A minibinder against a stress-response A/B barrel protein

The starting design is a helical minibinder of 78 residues that rests against a stress-response A/B barrel domain-containing protein from the Terrabacteria group. Every structure and binding outcome described here is computed rather than measured.

Target sequence: MIRHIFMATAKEGTPDEVINRKMDEMRAMKDSVPAIQAITVARNLGWAGPANVVTMTVDVKDKAGFDALLASPAHCEVADKAVEAFRTDNFVMAQIEL

Starting binder sequence: PSSDEARVAALVEEGSEAAAEEVLRIFRGMGPREIKAVIKRLHQTQPSAWWAMFNRMNKLPSEELRAFALRIQENLAR

This is the structural model for those sequences.
Amino acid sequence: MIRHIFMATAKEGTPDEVINRKMDEMRAMKDSVPAIQAITVARNLGWAGPANVVTMTVDVKDKAGFDALLASPAHCEVADKAVEAFRTDNFVMAQIEL
Amino acid sequence: PSSDEARVAALVEEGSEAAAEEVLRIFRGMGPREIKAVIKRLHQTQPSAWWAMFNRMNKLPSEELRAFALRIQENLAR
Repeated sequence: MIRHIFMATAKEGTPDEVINRKMDEMRAMKDSVPAIQAITVARNLGWAGPANVVTMTVDVKDKAGFDALLASPAHCEVADKAVEAFRTDNFVMAQIEL
Repeated sequence: PSSDEARVAALVEEGSEAAAEEVLRIFRGMGPREIKAVIKRLHQTQPSAWWAMFNRMNKLPSEELRAFALRIQENLAR
């Protein structure tokens, strides 16, 4: 099992409702991307680190599942529209083995 | 696929900072519809390499190249 971790910083002044809508669109990928075994999308609580960071974790079975996620129409739509709410200059991405 | 698109695919697989700069220089010679079509094909053929390349483009030292990469992202969002 592989956990893909994605962190994005919301652009300054982006309304909470816009950020929440983007987060819901990210969660909805679970319904259309068979490779997704589990997905979590949440805002940083801000106990340590900036509160305007959204974290997504996506679990896939292997590298083929990861590539299928990235190539999926749902992921491409979410990724293409990320610039509407998120800074594009400081995305953090990691893949870890579980 | 054009000879420019084949060069882009090879550079995306290489994945270096210099490769990222060269892909953007090649894209400058394309119209926005052609760039979008090439990127859509890269999502299908080299999804992880393309995503890594795109993230690198957004962090290039050249302000001009970063601004162009941002414009490409904004056009994809439309």

The binder's third helix meets target A71, C76 and D80. Its fourth runs from the target's helical F66, D67 and L70 to loop residues T88 and F91 and strand residue M93. Its fifth lies against target D80, K81, V83 and T88.

Binder K40, in the third helix, forms a salt bridge with target D80. Is the design a worse binder after K40->R? No, it is predicted to bind about the same. Arginine keeps the charge but finds no lasting partner, which suggests that this bridge contributes little. Lysine stays.

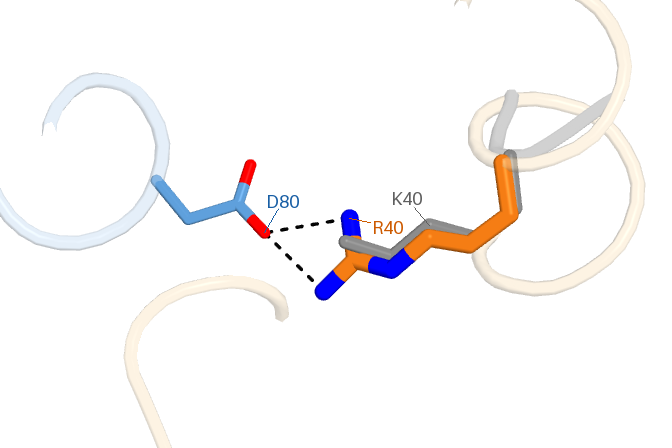
K40->R beside target D80, with the old side chain in gray, the new one in orange and the target in blue. Throughout, dashed lines are the polar contacts of just the one model drawn; a bond that most other predictions lack is treated as absent in the text.

Binder W51, in the fourth helix, rests against target A79 and M93. If the design acquires W51->S, which way does binding move? Sharply downward, by prediction. The variant cannot be placed on the target with confidence, probably because a small polar serine cannot replace the packing of a broad ring. Tryptophan stays.

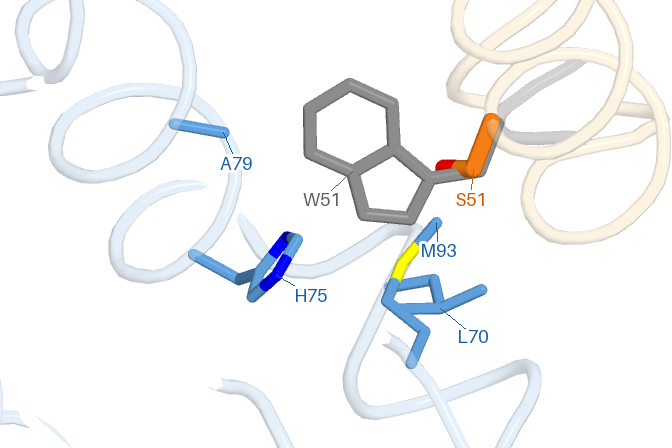
W51->S laid onto the earlier design's pose, with target L70, H75, A79 and M93.

Binder H43, in the third helix, touches target C76, while binder E64, in the fifth, has no stable contact. Is H43->R with E64->D favourable or unfavourable? Strongly favourable in the prediction. R43 keeps the C76 contact and adds a salt bridge to target D80, while D64 stays off the interface. Binder K59 gains target D89, and binder E74 leaves target V83. The new bridge is a plausible cause, though neither substitution is tested alone. Both are carried forward in the best design so far.

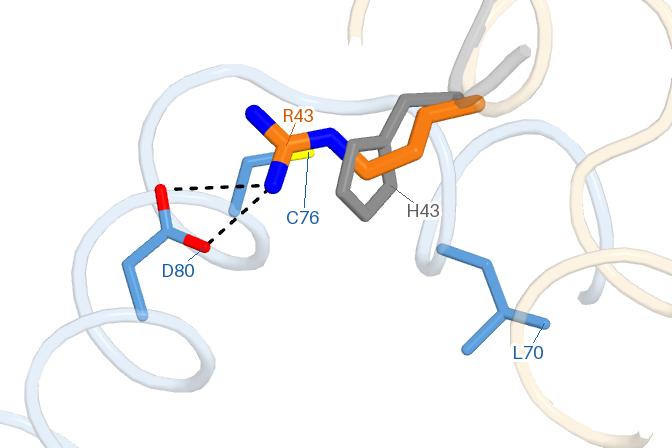
H43->R with target L70, C76 and D80.

Binder N58, in the fourth helix, lies against target T88. Is N58->A an upgrade over the best design so far? No, it is a predicted downgrade and is dropped. Alanine touches target D89 instead. Binder F54 and L70 pick up contacts with the target loop, but binder K59 loses target D89 and its hydrogen bond to the target F91 backbone, and binder W51 loses target H75. This rearrangement may matter more than the missing amide itself.

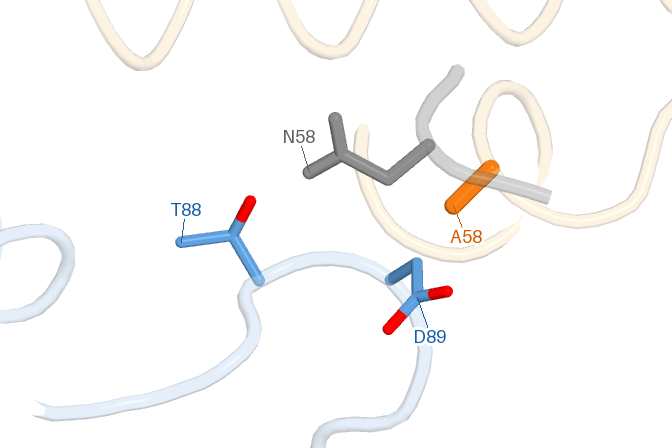
N58->A with target T88 and D89.

In the fourth helix, binder P47 nestles against target D67, L70 and A71, and binder W51 now meets target L70, H75 and A79. Would P47->H with W51->Y be a step backward? Yes, predicted binding worsens greatly, and neither is kept. Both new rings retain the old partners. Binder K59 again loses target D89 and F91, although binder N58 gains a hydrogen bond to the target T88 backbone and binder E74 regains target V83. Histidine's bulk or tyrosine's hydroxyl may shift the helix, but their effects cannot be separated.

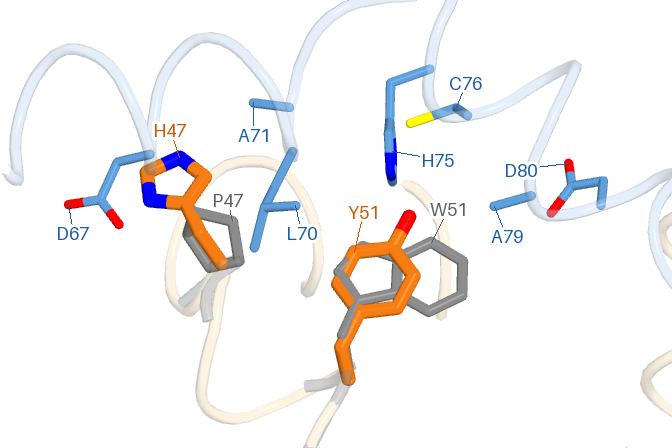
P47->H and W51->Y with target D67, L70, A71, H75 and A79.

Binder Q44, in the third helix, hydrogen-bonds to the backbone of target A71, and binder N58 touches target T88. True or false: Q44->W with N58->T would favour binding? False; modelled binding is far worse, and the pair is discarded. W44 only grazes target A71, and T58 only grazes target T88 and D89. Binder K59 loses its hold on the loop, despite new contacts elsewhere with target F91 and D80. Replacing well-placed amides with a bulky ring and a branched side chain probably spoils the fit, though either could be responsible.

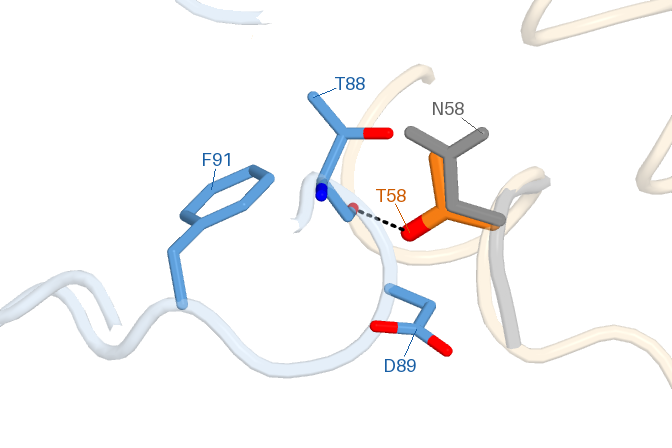
N58->T with target T88, D89 and F91.

Binder S48, in the fourth helix, sits against target F66, while binder A77, in the fifth, brushes target D80, K81, V83 and E84. Is a variant with S48->V and A77->N a worse binder than the best design so far? Yes, it is predicted to bind worse and is set aside. V48 adds target L70 and N77 presses against target D80 and K81, but binder Q73 loses target V83 and binder L76 loses target D80. The larger side chains may displace their neighbours.

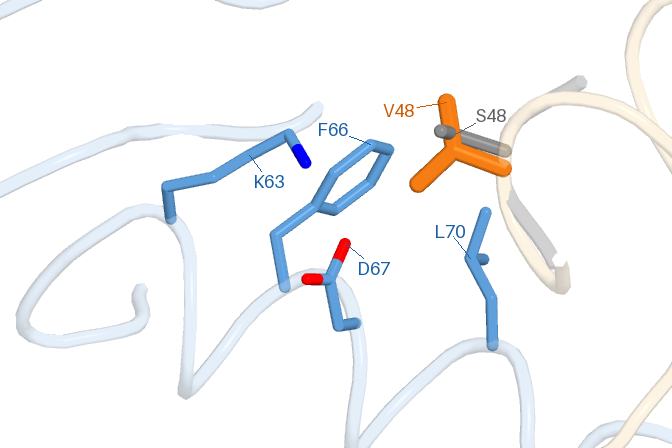
S48->V with target K63, F66, D67 and L70.

In the fifth helix, binder L65 has no persistent target contact, and binder Q73 touches target V83. Where would binding move with L65->D and Q73->L? Downward, the prediction says, so the pair is not kept. D65 makes no stable contact either. L73 meets target D80 and V83, while binder L76 loses D80. A nonpolar leucine may be a poor neighbour for that carboxylate, although this variant does not isolate it.

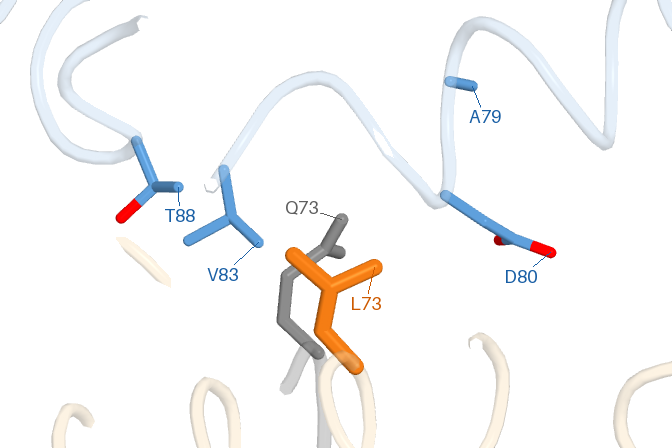
Q73->L with target A79, D80, V83 and T88.

Binder Q73 thus still touches target V83, and binder A77 still skims the target helix around K81. Is Q73->M with A77->Q favourable or unfavourable? Unfavourable, as modelled, and both are dropped. Both new side chains lean on target D80, and Q77 hydrogen-bonds to its backbone. Binder L70 gains target T88, but binder L76 again loses target D80. Crowding around that aspartate may cancel the gains.

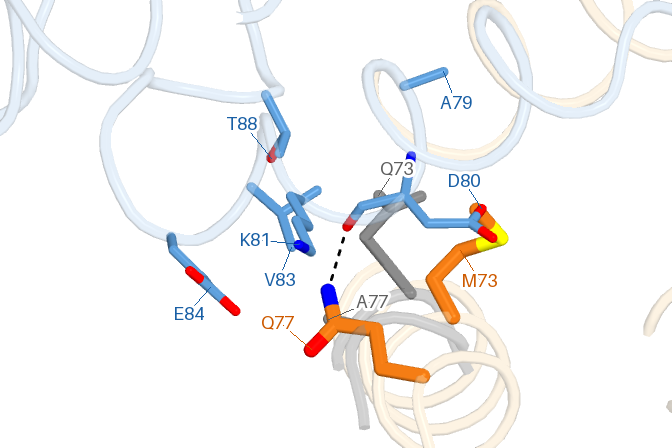
Q73->M and A77->Q with target A79, D80, K81, V83, E84 and T88.

Binder L76, in the fifth helix, rests on target D80. Is L76->R an upgrade? No, it is a sideways move in predicted binding, and leucine stays. Arginine keeps the packing and adds a salt bridge to D80, while binder E74 regains target V83. Perhaps the bridge adds little because binder R43 already pairs with that charge.

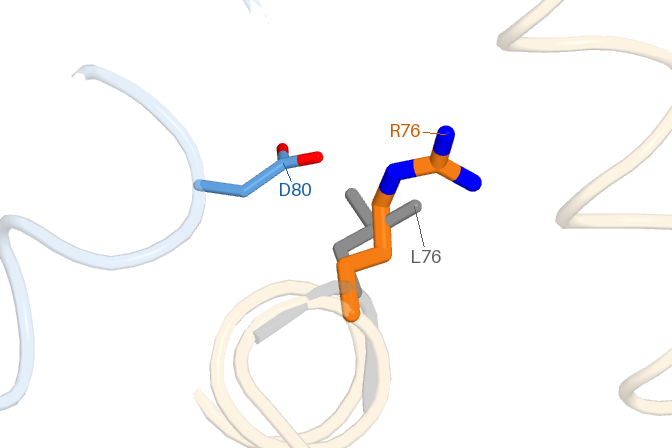
L76->R with target D80.

Binder W51 lies among target L70, H75 and A79. Would W51->F be a step backward? No, it is a predicted step forward, and this variant becomes the best design so far. Phenylalanine touches the same residues, so the contacts alone do not explain the gain. A compact, wholly nonpolar ring may fit best, which is consistent with the poor showing of the serine and tyrosine variants.

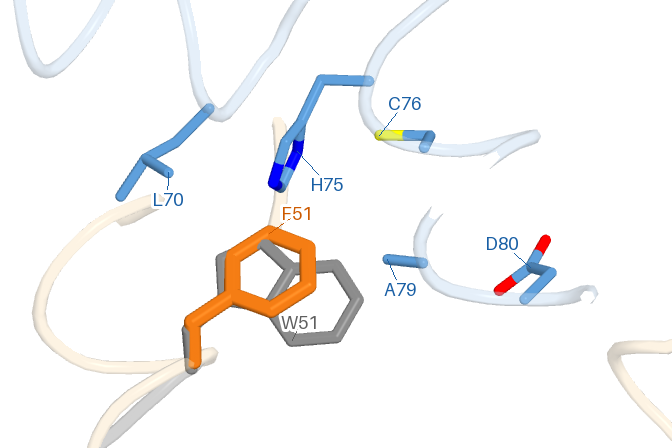
W51->F with target L70, H75, C76, A79 and D80.

Binder S48 now hydrogen-bonds to target K63 and D67 while touching target F66. True or false: S48->D would favour binding? False; predicted binding falls steeply, and no reliable bound arrangement emerges. Aspartate could attract K63, but repulsion from D67 in a tight space probably dominates. Serine stays.

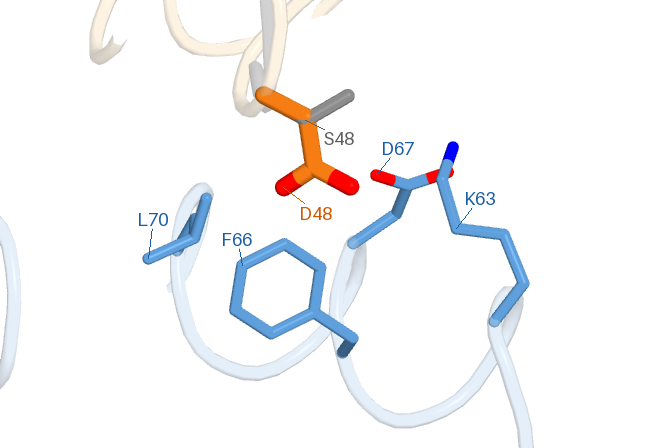
S48->D laid onto the earlier design's pose, with target K63, F66, D67 and L70.

Binder N58 still lies against target T88. With F51 in place, is the binder worse after N58->A? No, this time it is predicted to bind about the same, and asparagine is retained. Alanine only brushes target T88 and D89, and the other contacts hold. The cost of this substitution seems to depend on whether the surrounding interface rearranges.

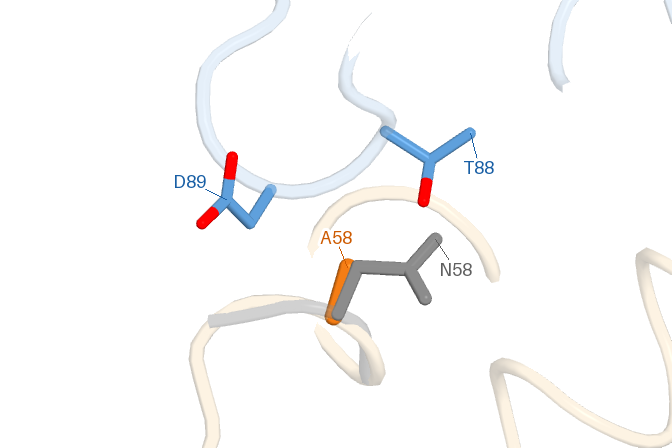
N58->A with target T88 and D89.

Binder N55, in the fourth helix, touches target M93, while binder L65 has no stable partner on the target. If the best design so far acquires N55->D and L65->D, which way does binding move? Upward, by prediction, and both are carried forward. D55 still touches M93 and D65 remains off the interface, so the contacts offer no explanation. Added negative charge may act at a distance or on the binder's own fold, but neither substitution can be credited alone.

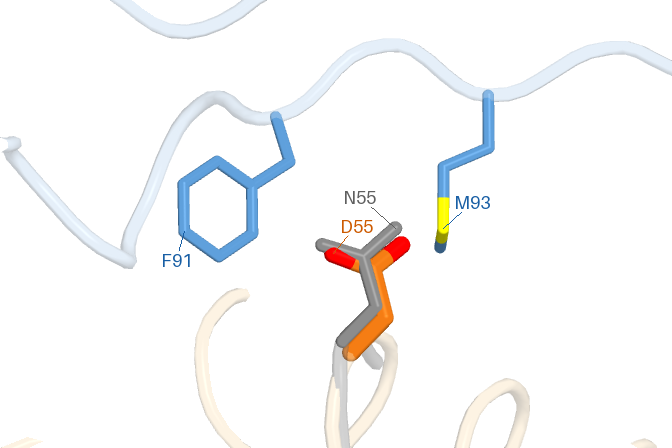
N55->D with target F91 and M93.

Binder A77 now makes a backbone hydrogen bond to target K81. Is A77->H favourable or unfavourable? Unfavourable in the prediction, so alanine stays. Histidine lies against target D80, K81 and E84 and hydrogen-bonds to E84, but the backbone bond is gone. A small residue probably lets this helix end approach closely, as the asparagine and glutamine variants also suggest.

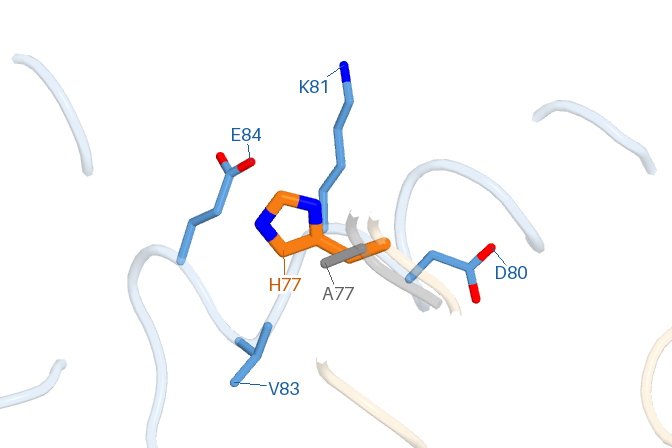
A77->H with target D80, K81, V83 and E84.

Binder N58 touches target T88, while binder Q73 now hydrogen-bonds to the backbones of target A79 and D80 and rests against target V83 and T88. Is N58->E with Q73->I an upgrade? No, it is a large predicted downgrade, and neither is kept. E58 retains target T88, but I73 keeps only target V83. Binder K59 loses target D89 and N90, and binder L76 loses target D80. Isoleucine's side chain cannot hydrogen-bond, and glutamate may repel target D89, so either could contribute.

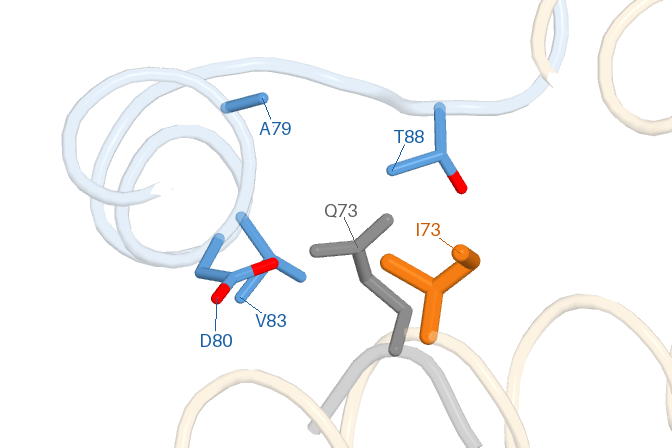
Q73->I with target A79, D80, V83 and T88.

The best design overall carries H43->R, W51->F, N55->D, E64->D and L65->D. It is predicted to bind far better than the starting design, with a confidently modelled interface.

Final binder sequence: PSSDEARVAALVEEGSEAAAEEVLRIFRGMGPREIKAVIKRLRQTQPSAWFAMFDRMNKLPSEDDRAFALRIQENLAR

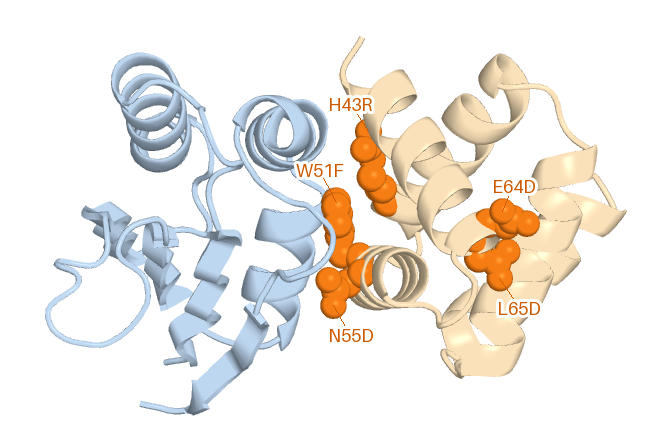
The whole final complex, with the target in pale blue, the binder in pale orange and the side chains that differ from the start as orange spheres.

What, then, does this target want? The predictions favour a compact, nonpolar aromatic ring at binder position 51, against target L70, H75 and A79, and a small, uncharged hydrogen-bonding residue at binder position 48, beside target K63 and D67. They also favour designs in which binder R43 pairs with target D80 and binder D55 meets target M93, though each arrives with a second substitution. Around these, binder P47 fits against target L70 and A71, binder Q44, K59 and Q73 hydrogen-bond to the target backbone, binder L76 covers target D80, and a small binder A77 sits by target K81.

The predictions argue against serine at binder position 51, negative charge at 48 and bulk at 77. Less certainly, they disfavour a nonpolar residue at 73 and changes that pull binder K59 off the target loop. They reward keeping the existing fit more consistently than they reward adding contacts.